# Designing a minibinder against a bacterial four helix bundle protein

The target is a bacterial four helix bundle protein, or possibly one domain of it.

Target sequence: MENTKGYRKLLVWHKADQLAFQIYIATRDFLREEIFCLTSQMRRAALSVPANIVEGYARSSEKEKLQFYSISRGSLAEIEYFIDFSFRLGYILDSQHKNLINLRDETGRLLTGLIKSLKKRILI

Starting binder: GKKDLDELRSMVRDVLKEAKGNDDDDDDEDLSDDEKKERVRLVRRDLFVVAVRLGWSSFDVMGVFDELGVDLNSYRVLKMLYRKFKKEYEKEQ

Co-folded model of the target and the binder:
Amino acid sequence: MENTKGYRKLLVWHKADQLAFQIYIATRDFLREEIFCLTSQMRRAALSVPANIVEGYARSSEKEKLQFYSISRGSLAEIEYFIDFSFRLGYILDSQHKNLINLRDETGRLLTGLIKSLKKRILI
Amino acid sequence: GKKDLDELRSMVRDVLKEAKGNDDDDDDEDLSDDEKKERVRLVRRDLFVVAVRLGWSSFDVMGVFDELGVDLNSYRVLKMLYRKFKKEYEKEQ
């Protein structure tokens, strides 16, 4: 099972990776004037989620893990804003907006569960 | 390009003043609800595209539209704004 690489066992990482990929696809056709504005900001936030999950997983300290997972949670809030803003601009379809928000929300629920589990262990 | 936001406000105000004397979009078209939503989305996208090409950021344009009460769901108002901005863009070419 090649999914024996540690962070690949985490459902939250798979959802974060999927979300990041879908943001890249959704922004591919944004106009060139957005490359260094909206597009770059969305893609940076999108990659930050799975990247910080990987970083937190690699840390031995549960307090350090929490620090990195909290960065991922902040990036998910940022992504929600950018998805909604892109929809308000008319840059994405209603179906794209719904799909991205659903995937973002699922990722957020999984990440919240992971963080809560860590906080219980730190207190004990 | 840091284009003047007062110019943007002036252009939007002119369109909104012109729009006051007219009815909203007719429903004489045989468009479904989904088709009506899609034509609004497309004109909105095209409006923001031309405004950004004129030199304002999409964030600044959205901010001015919010400030001045532009209805992002009104096909007629958005089309009037698009025509105004496109005309300005063509002058600058």

Every structure and binding outcome here is a computed prediction, and nothing has been measured.

## Design 1: R53H+F59I

Problem: On the binder, R53 in helix 2 forms a salt bridge with target E33, and F59 in helix 3 rests against target F85. What do histidine and isoleucine do here?

Solution: Predicted affinity decreases sharply, and no reliable binding pose emerges. Mostly neutral histidine probably loses the salt bridge, while isoleucine offers no aromatic face. The starting binder remains the baseline, the design to beat.

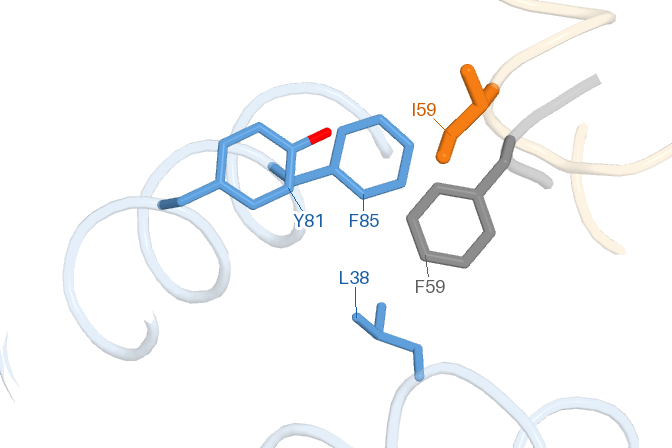
F59I near target L38, Y81 and F85, with the old side chain gray, the new one orange and target residues blue. Here and below, any dashes link polar atoms that lie close in one sampled model; some don't hold up in repeat predictions, and the text doesn't count them.

## Design 2: R44D+F48Y

Problem: Binder R44 and F48, both in helix 2, touch target L89. How do a charge reversal and an added hydroxyl fare?

Solution: The design comes out far behind in the prediction, with its placement uncertain. Either a carboxylate or a hydroxyl could be costly to bury against leucine.

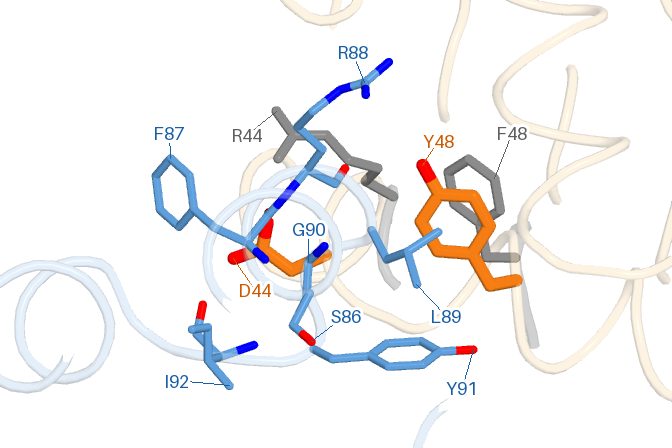
R44D+F48Y overlaid on the baseline pose, near target residues S86 through I92.

## Design 3: R45G+S58P+M62A

Problem: Binder R45 in helix 2 lies against target G90 and Y91. In helix 3, S58 hydrogen-bonds to target E34 and touches L89, while binder M62 covers target F85, R88 and L89. What follows from changing all three?

Solution: Predicted affinity falls steeply, and the binder finds no convincing position. Glycine and proline may disturb the helices, proline has no hydroxyl, and alanine fills little of methionine's space.

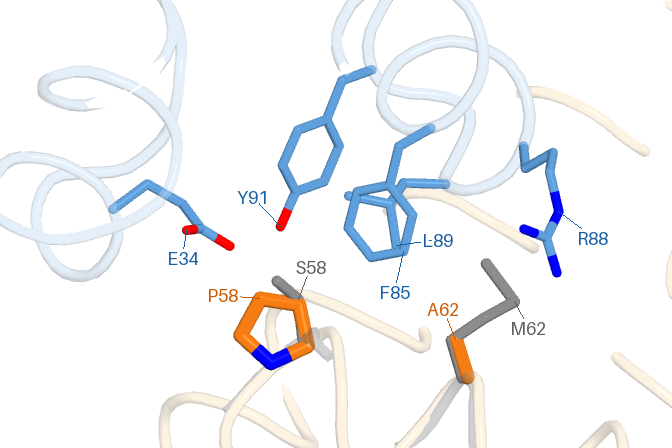
S58P+M62A overlaid on the baseline pose, with target E34, F85, R88, L89 and Y91.

## Design 4: K3R+V49T

Problem: Binder K3 sits in a loop with no lasting target contact, and V49 in helix 2 touches target L31. Do two similar side chains make a difference?

Solution: Predicted affinity increases, and this becomes the baseline. T49, shaped much like valine, still meets target L31. Binder F59 gains target C37, while binder R44 and R45 lose their packing against target L89 and Y91, respectively. The interface may settle differently, but neither change can be credited alone.

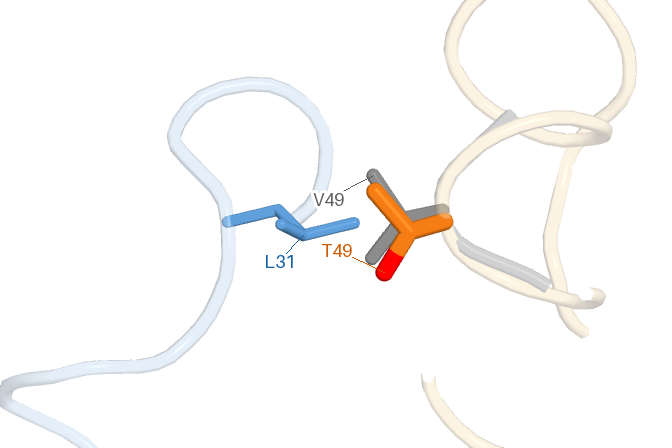
V49T beside target L31.

## Design 5: R41F+F48I+V52L

Problem: In binder helix 2, R41 hydrogen-bonds to the target's G90 backbone and lies against G90 and L93. Binder F48 meets target L89, and V52 meets target E33. What happens with new hydrophobic residues at all three?

Solution: The prediction puts this design far behind, without a dependable pose. Phenylalanine cannot donate a side-chain hydrogen bond, and the other changes may alter the fit.

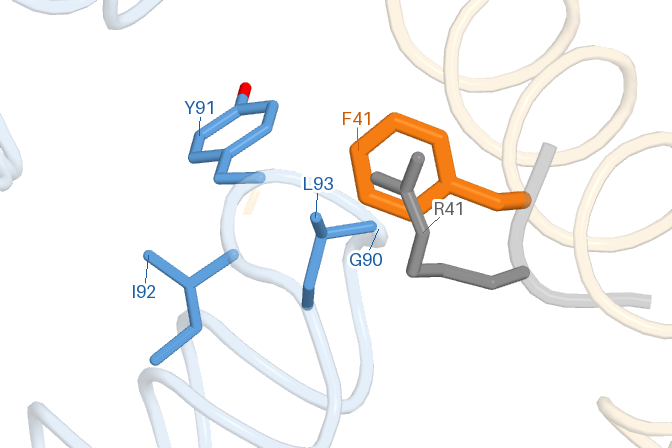
R41F near target G90, Y91, I92 and L93.

## Design 6: R41I+S58T+M62K

Problem: Binder R41 and S58 hydrogen-bond to target G90 and E34, respectively, and M62 covers target F85, R88 and L89. What if position 41 loses a positive charge and position 62 gains one?

Solution: There is a large decrease in predicted affinity, and the docking is unresolved. Lysine plausibly suffers between hydrophobic residues and positive target R88, though the other changes may contribute.

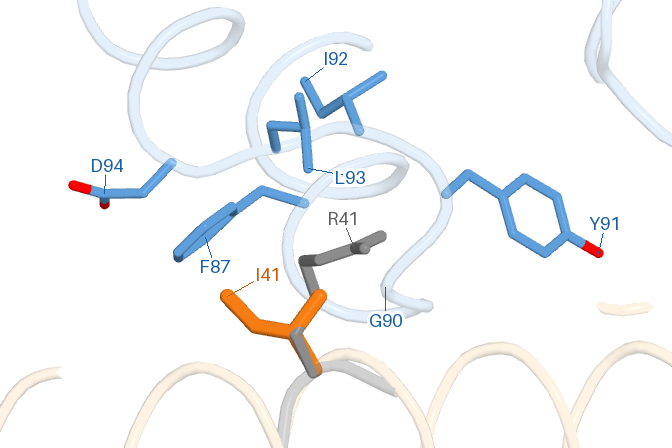
R41I overlaid on the baseline pose, near target F87 and G90 through D94.

## Design 7: R76N+E88Q

Problem: Binder R76 and E88, in helix 4, have no regular contact with the target. Does neutralizing them matter?

Solution: Predicted affinity is about the same, so the baseline stays. Neither amide engages the target, which probably explains the tie.

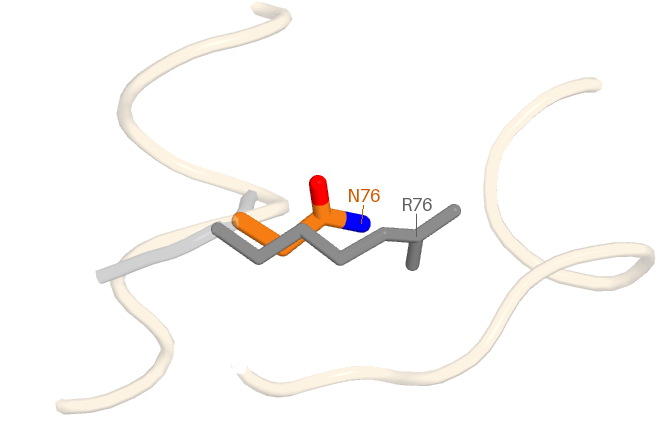
R76N, with no target residue close enough to draw.

## Design 8: L8A+V40N+E88Q

Problem: Binder L8, V40 and E88 lie in helices 1, 2 and 4, all without persistent target contacts. What comes of trimming the first and turning the others into amides?

Solution: This design comes out ahead in the prediction, and all three changes enter the baseline. The new residues stay off the interface, but binder R44 gains a hydrogen bond to the backbone of target R88. A shift in the binder's own packing could be responsible, though the contacts do not show how.

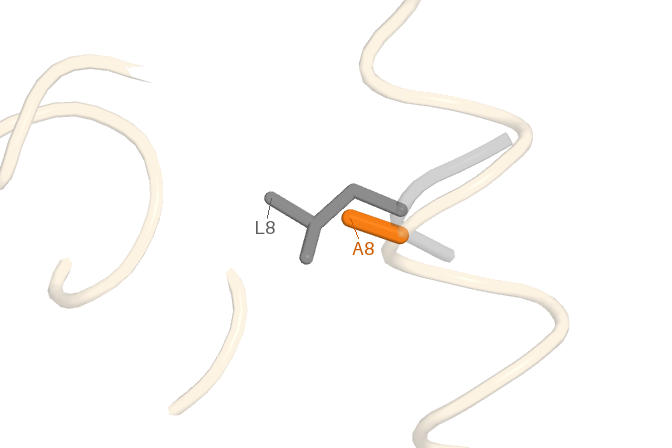
L8A, with no target residue within drawing range.

## Design 9: N22K+V43A+W56Y

Problem: Binder loop residues N22 and W56, like V43 in helix 2, lack a consistent target partner. How does the prediction respond to replacing them?

Solution: The design finishes roughly level with the baseline and is not kept. The replacements also lack target partners, and the binder appears to tolerate them.

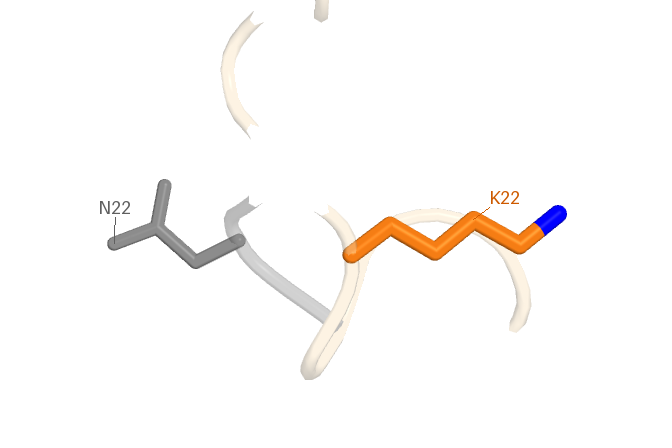
N22K with the old binder overlaid on the new pose and no target residue nearby.

## Design 10: R44Q+R53Q+M62V

Problem: Binder R44 now hydrogen-bonds to the backbone of target F87 and R88. Binder R53 pairs with target E33, and M62 spans target F85, R88 and L89. What do shorter side chains do?

Solution: Predicted affinity decreases greatly. Both glutamines only graze the target, and V62 keeps just target F85. Lost reach and charge are the likely causes.

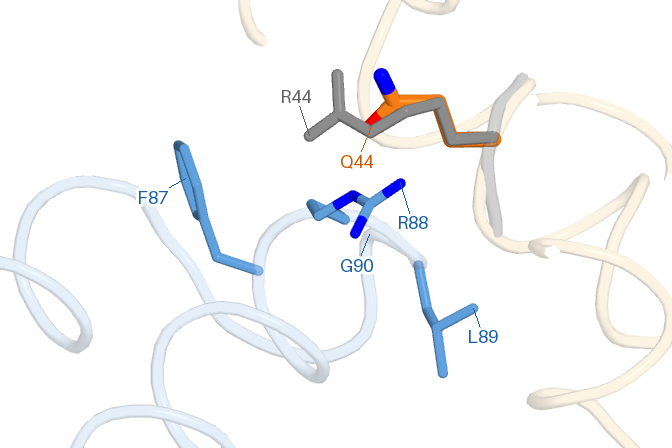
R44Q near target F87, R88, L89 and G90.

## Design 11: D14E+L78V

Problem: Binder D14 in helix 1 and L78 in helix 4 make no sustained target contact. What is the effect of lengthening one and shortening the other?

Solution: Predicted affinity hardly moves, and the baseline stands. Both positions remain off the interface. Binder R45 regains target Y91, apparently to little effect.

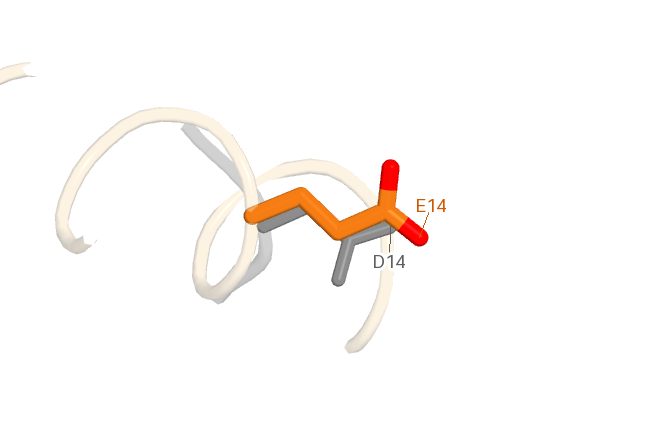
D14E, with no target residue near enough to show.

## Design 12: T49I+V52L

Problem: In binder helix 2, T49 touches target L31, and V52 touches target L31 and E33. How does extra bulk play out?

Solution: The design comes out behind in the prediction. I49 retains target L31, but L52 leaves it and lies against target E33 and E34, while binder R45 picks up target Y91. A larger hydrophobic group beside acidic residues may be a poor trade.

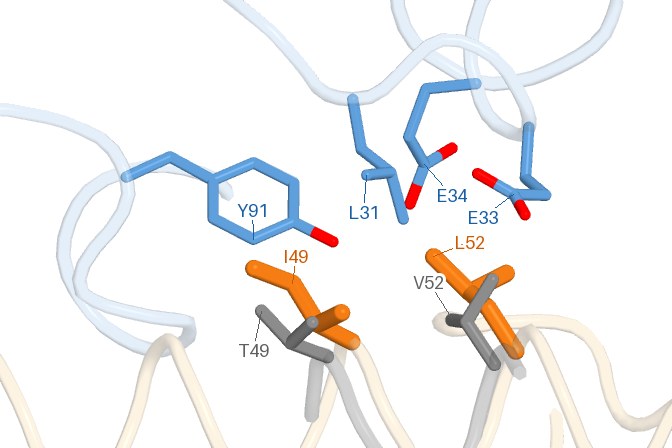
T49I+V52L with target L31, E33, E34 and Y91.

## Design 13: R41Q+R53F

Problem: Binder R41 engages target G90 and L93, and R53 forms the salt bridge to target E33. What happens when both become neutral?

Solution: Predicted affinity drops a long way. Q41 keeps the hydrogen bond to target G90 but loses L93. F53 touches target E33 without pairing charges, and binder R44 loses its bond to target R88.

Binder R45 gains a bond to the target's D29 backbone, and binder K37 gains a salt bridge to target D94, although it also approaches positive target K98. The losses seem to outweigh these additions.

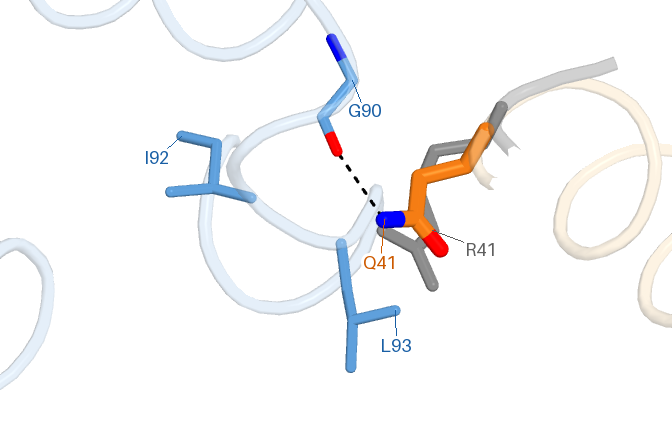
R41Q beside target G90, I92 and L93.

## Design 14: R44Q+S58A+M62E

Problem: Binder R44 bonds to the target backbone at F87 and R88, S58 bonds to target E34, and M62 covers the patch around target F85. How do glutamine, alanine and glutamate compare?

Solution: They land far behind in the prediction, with no trustworthy pose. Alanine removes a hydroxyl, and burying glutamate probably costs more than any attraction to target R88 repays. Glutamine may also fall short of the backbone.

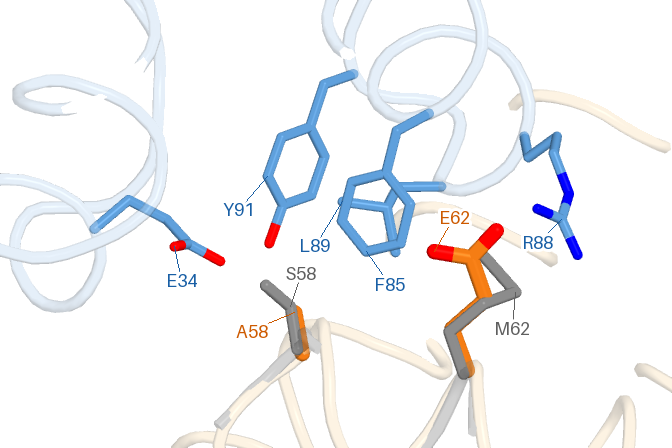
S58A+M62E overlaid on the baseline pose, with target E34, F85, R88, L89 and Y91.

## Design 15: F48D+M62D

Problem: Binder F48 and M62 meet target L89 from neighboring helices, and M62 also touches target F85 and R88. What does aspartate do at both?

Solution: Predicted affinity decreases steeply, leaving the binder's position unclear. Short, charged side chains likely strip the hydrophobic cover from this patch.

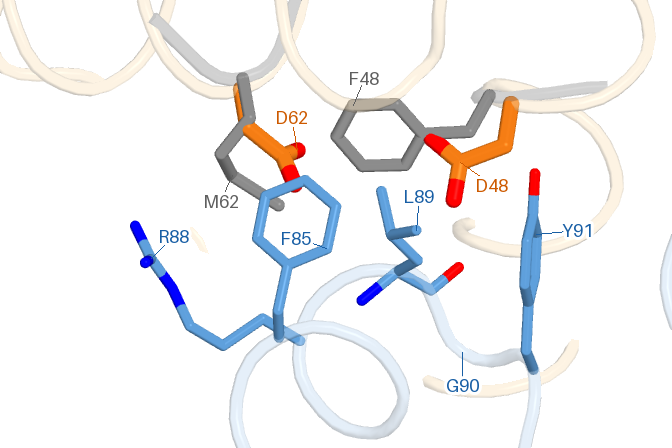
F48D+M62D overlaid on the baseline pose, near target F85 and R88 through Y91.

## Design 16: R44Q+V52I

Problem: Binder R44 bonds to the backbone of target F87 and R88, while V52 sits against target L31 and E33. What if the first shrinks and the second grows?

Solution: The design trails by a wide margin in the prediction. Q44 merely brushes target F87 through G90, and I52 keeps target E33 but loses L31. Both losses echo designs 10 and 12, so either could matter.

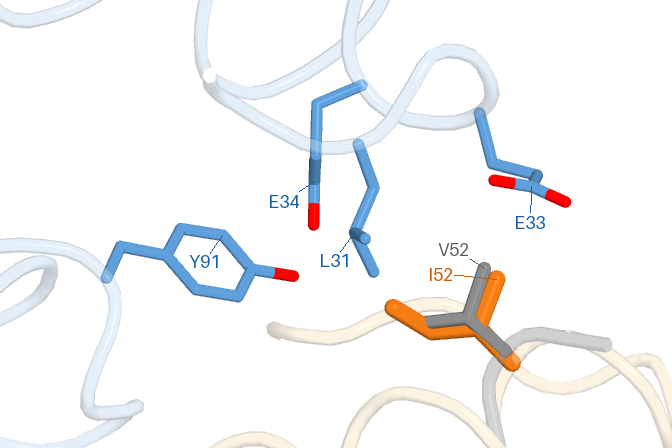
V52I near target L31, E33, E34 and Y91.

## Design 17: E38L+R41V+S58T

Problem: Binder E38 in helix 2 skims target L93, R41 engages target G90 and L93, and S58 meets target E34 and L89. Where do these branched replacements leave the design?

Solution: Predicted affinity decreases. Binder L38 still only skims the target, and T58 preserves serine's contacts. V41 keeps the packing but loses the hydrogen bond to target G90.

Binder R44 and R45 also lose their bonds to the target backbone at R88 and L89, and T49 leaves target L31. New contacts from binder R45 to target D29 and binder L72 to target R88 apparently do not compensate.

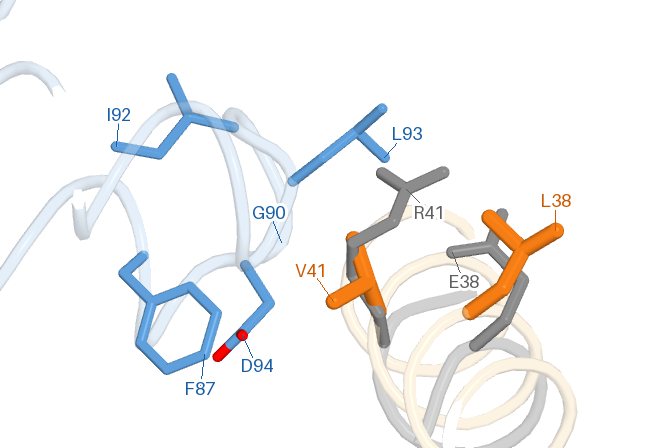
E38L+R41V with target F87, G90, I92, L93 and D94.

## Design 18: F48V+M62W+L72F

Problem: Binder F48 touches target L89, M62 covers target F85, R88 and L89, and binder loop residue L72 grazes target R88. What comes of redistributing the aromatic rings?

Solution: The prediction places this design behind the baseline. V48 meets target L89 and Y91, W62 retains methionine's partners, and F72 rests on target R88. Binder R45 also bonds to the target's D29 backbone. These contacts do not explain the decrease.

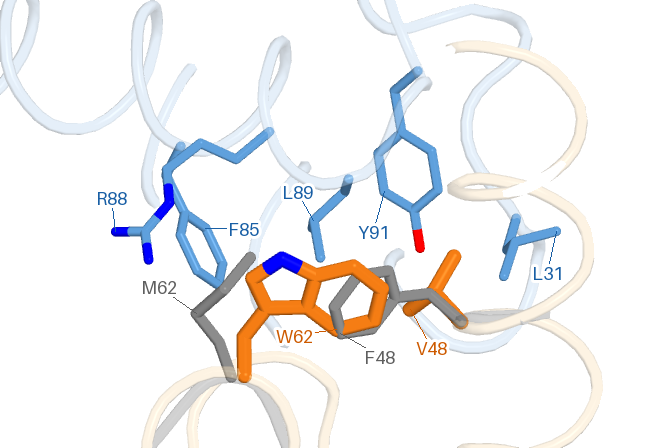
F48V+M62W near target L31, F85, R88, L89 and Y91.

## What this target wants

The best binder is design 8, which carries K3R+L8A+V40N+V49T+E88Q. It comes out far ahead of the start in the prediction, with a confidently modelled interface.

Final binder: GKRDLDEARSMVRDVLKEAKGNDDDDDDEDLSDDEKKERNRLVRRDLFTVAVRLGWSSFDVMGVFDELGVDLNSYRVLKMLYRKFKKQYEKEQ

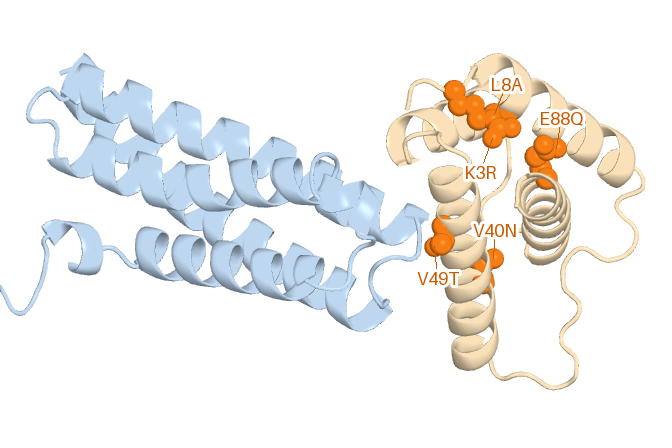
The final complex, with the target pale blue, the binder pale orange and side chains that differ from the start as orange spheres.

Binder helices 2 and 3 carry the interface. Because changes always come in groups, the preferences at single positions are inferences. The predictions favor a hydrophobic center, with binder F48 against target L89, binder F59 against target L38, F82 and F85, and flexible binder M62 across target F85, R88 and L89. Beside target L31, they favor compact side chains, as in binder T49 and V52.

Around that center, the predictions favor long arginines at binder positions 41 and 44, hydrogen-bonding to the target backbone at G90 and at F87 and R88, respectively. Binder R45 adds a backbone-to-backbone bond with target L89. Charged target residues get complementary partners: binder R53 for target E33, the hydroxyl of binder S58 for target E34, and binder D66, which is never varied, for target R88.

The changes to avoid, by these predictions, are putting charge at binder positions 48 or 62, shrinking M62, enlarging V52 and replacing the interface arginines. The favored designs keep those residues and make their changes conservatively at position 49 or outside the contact surface.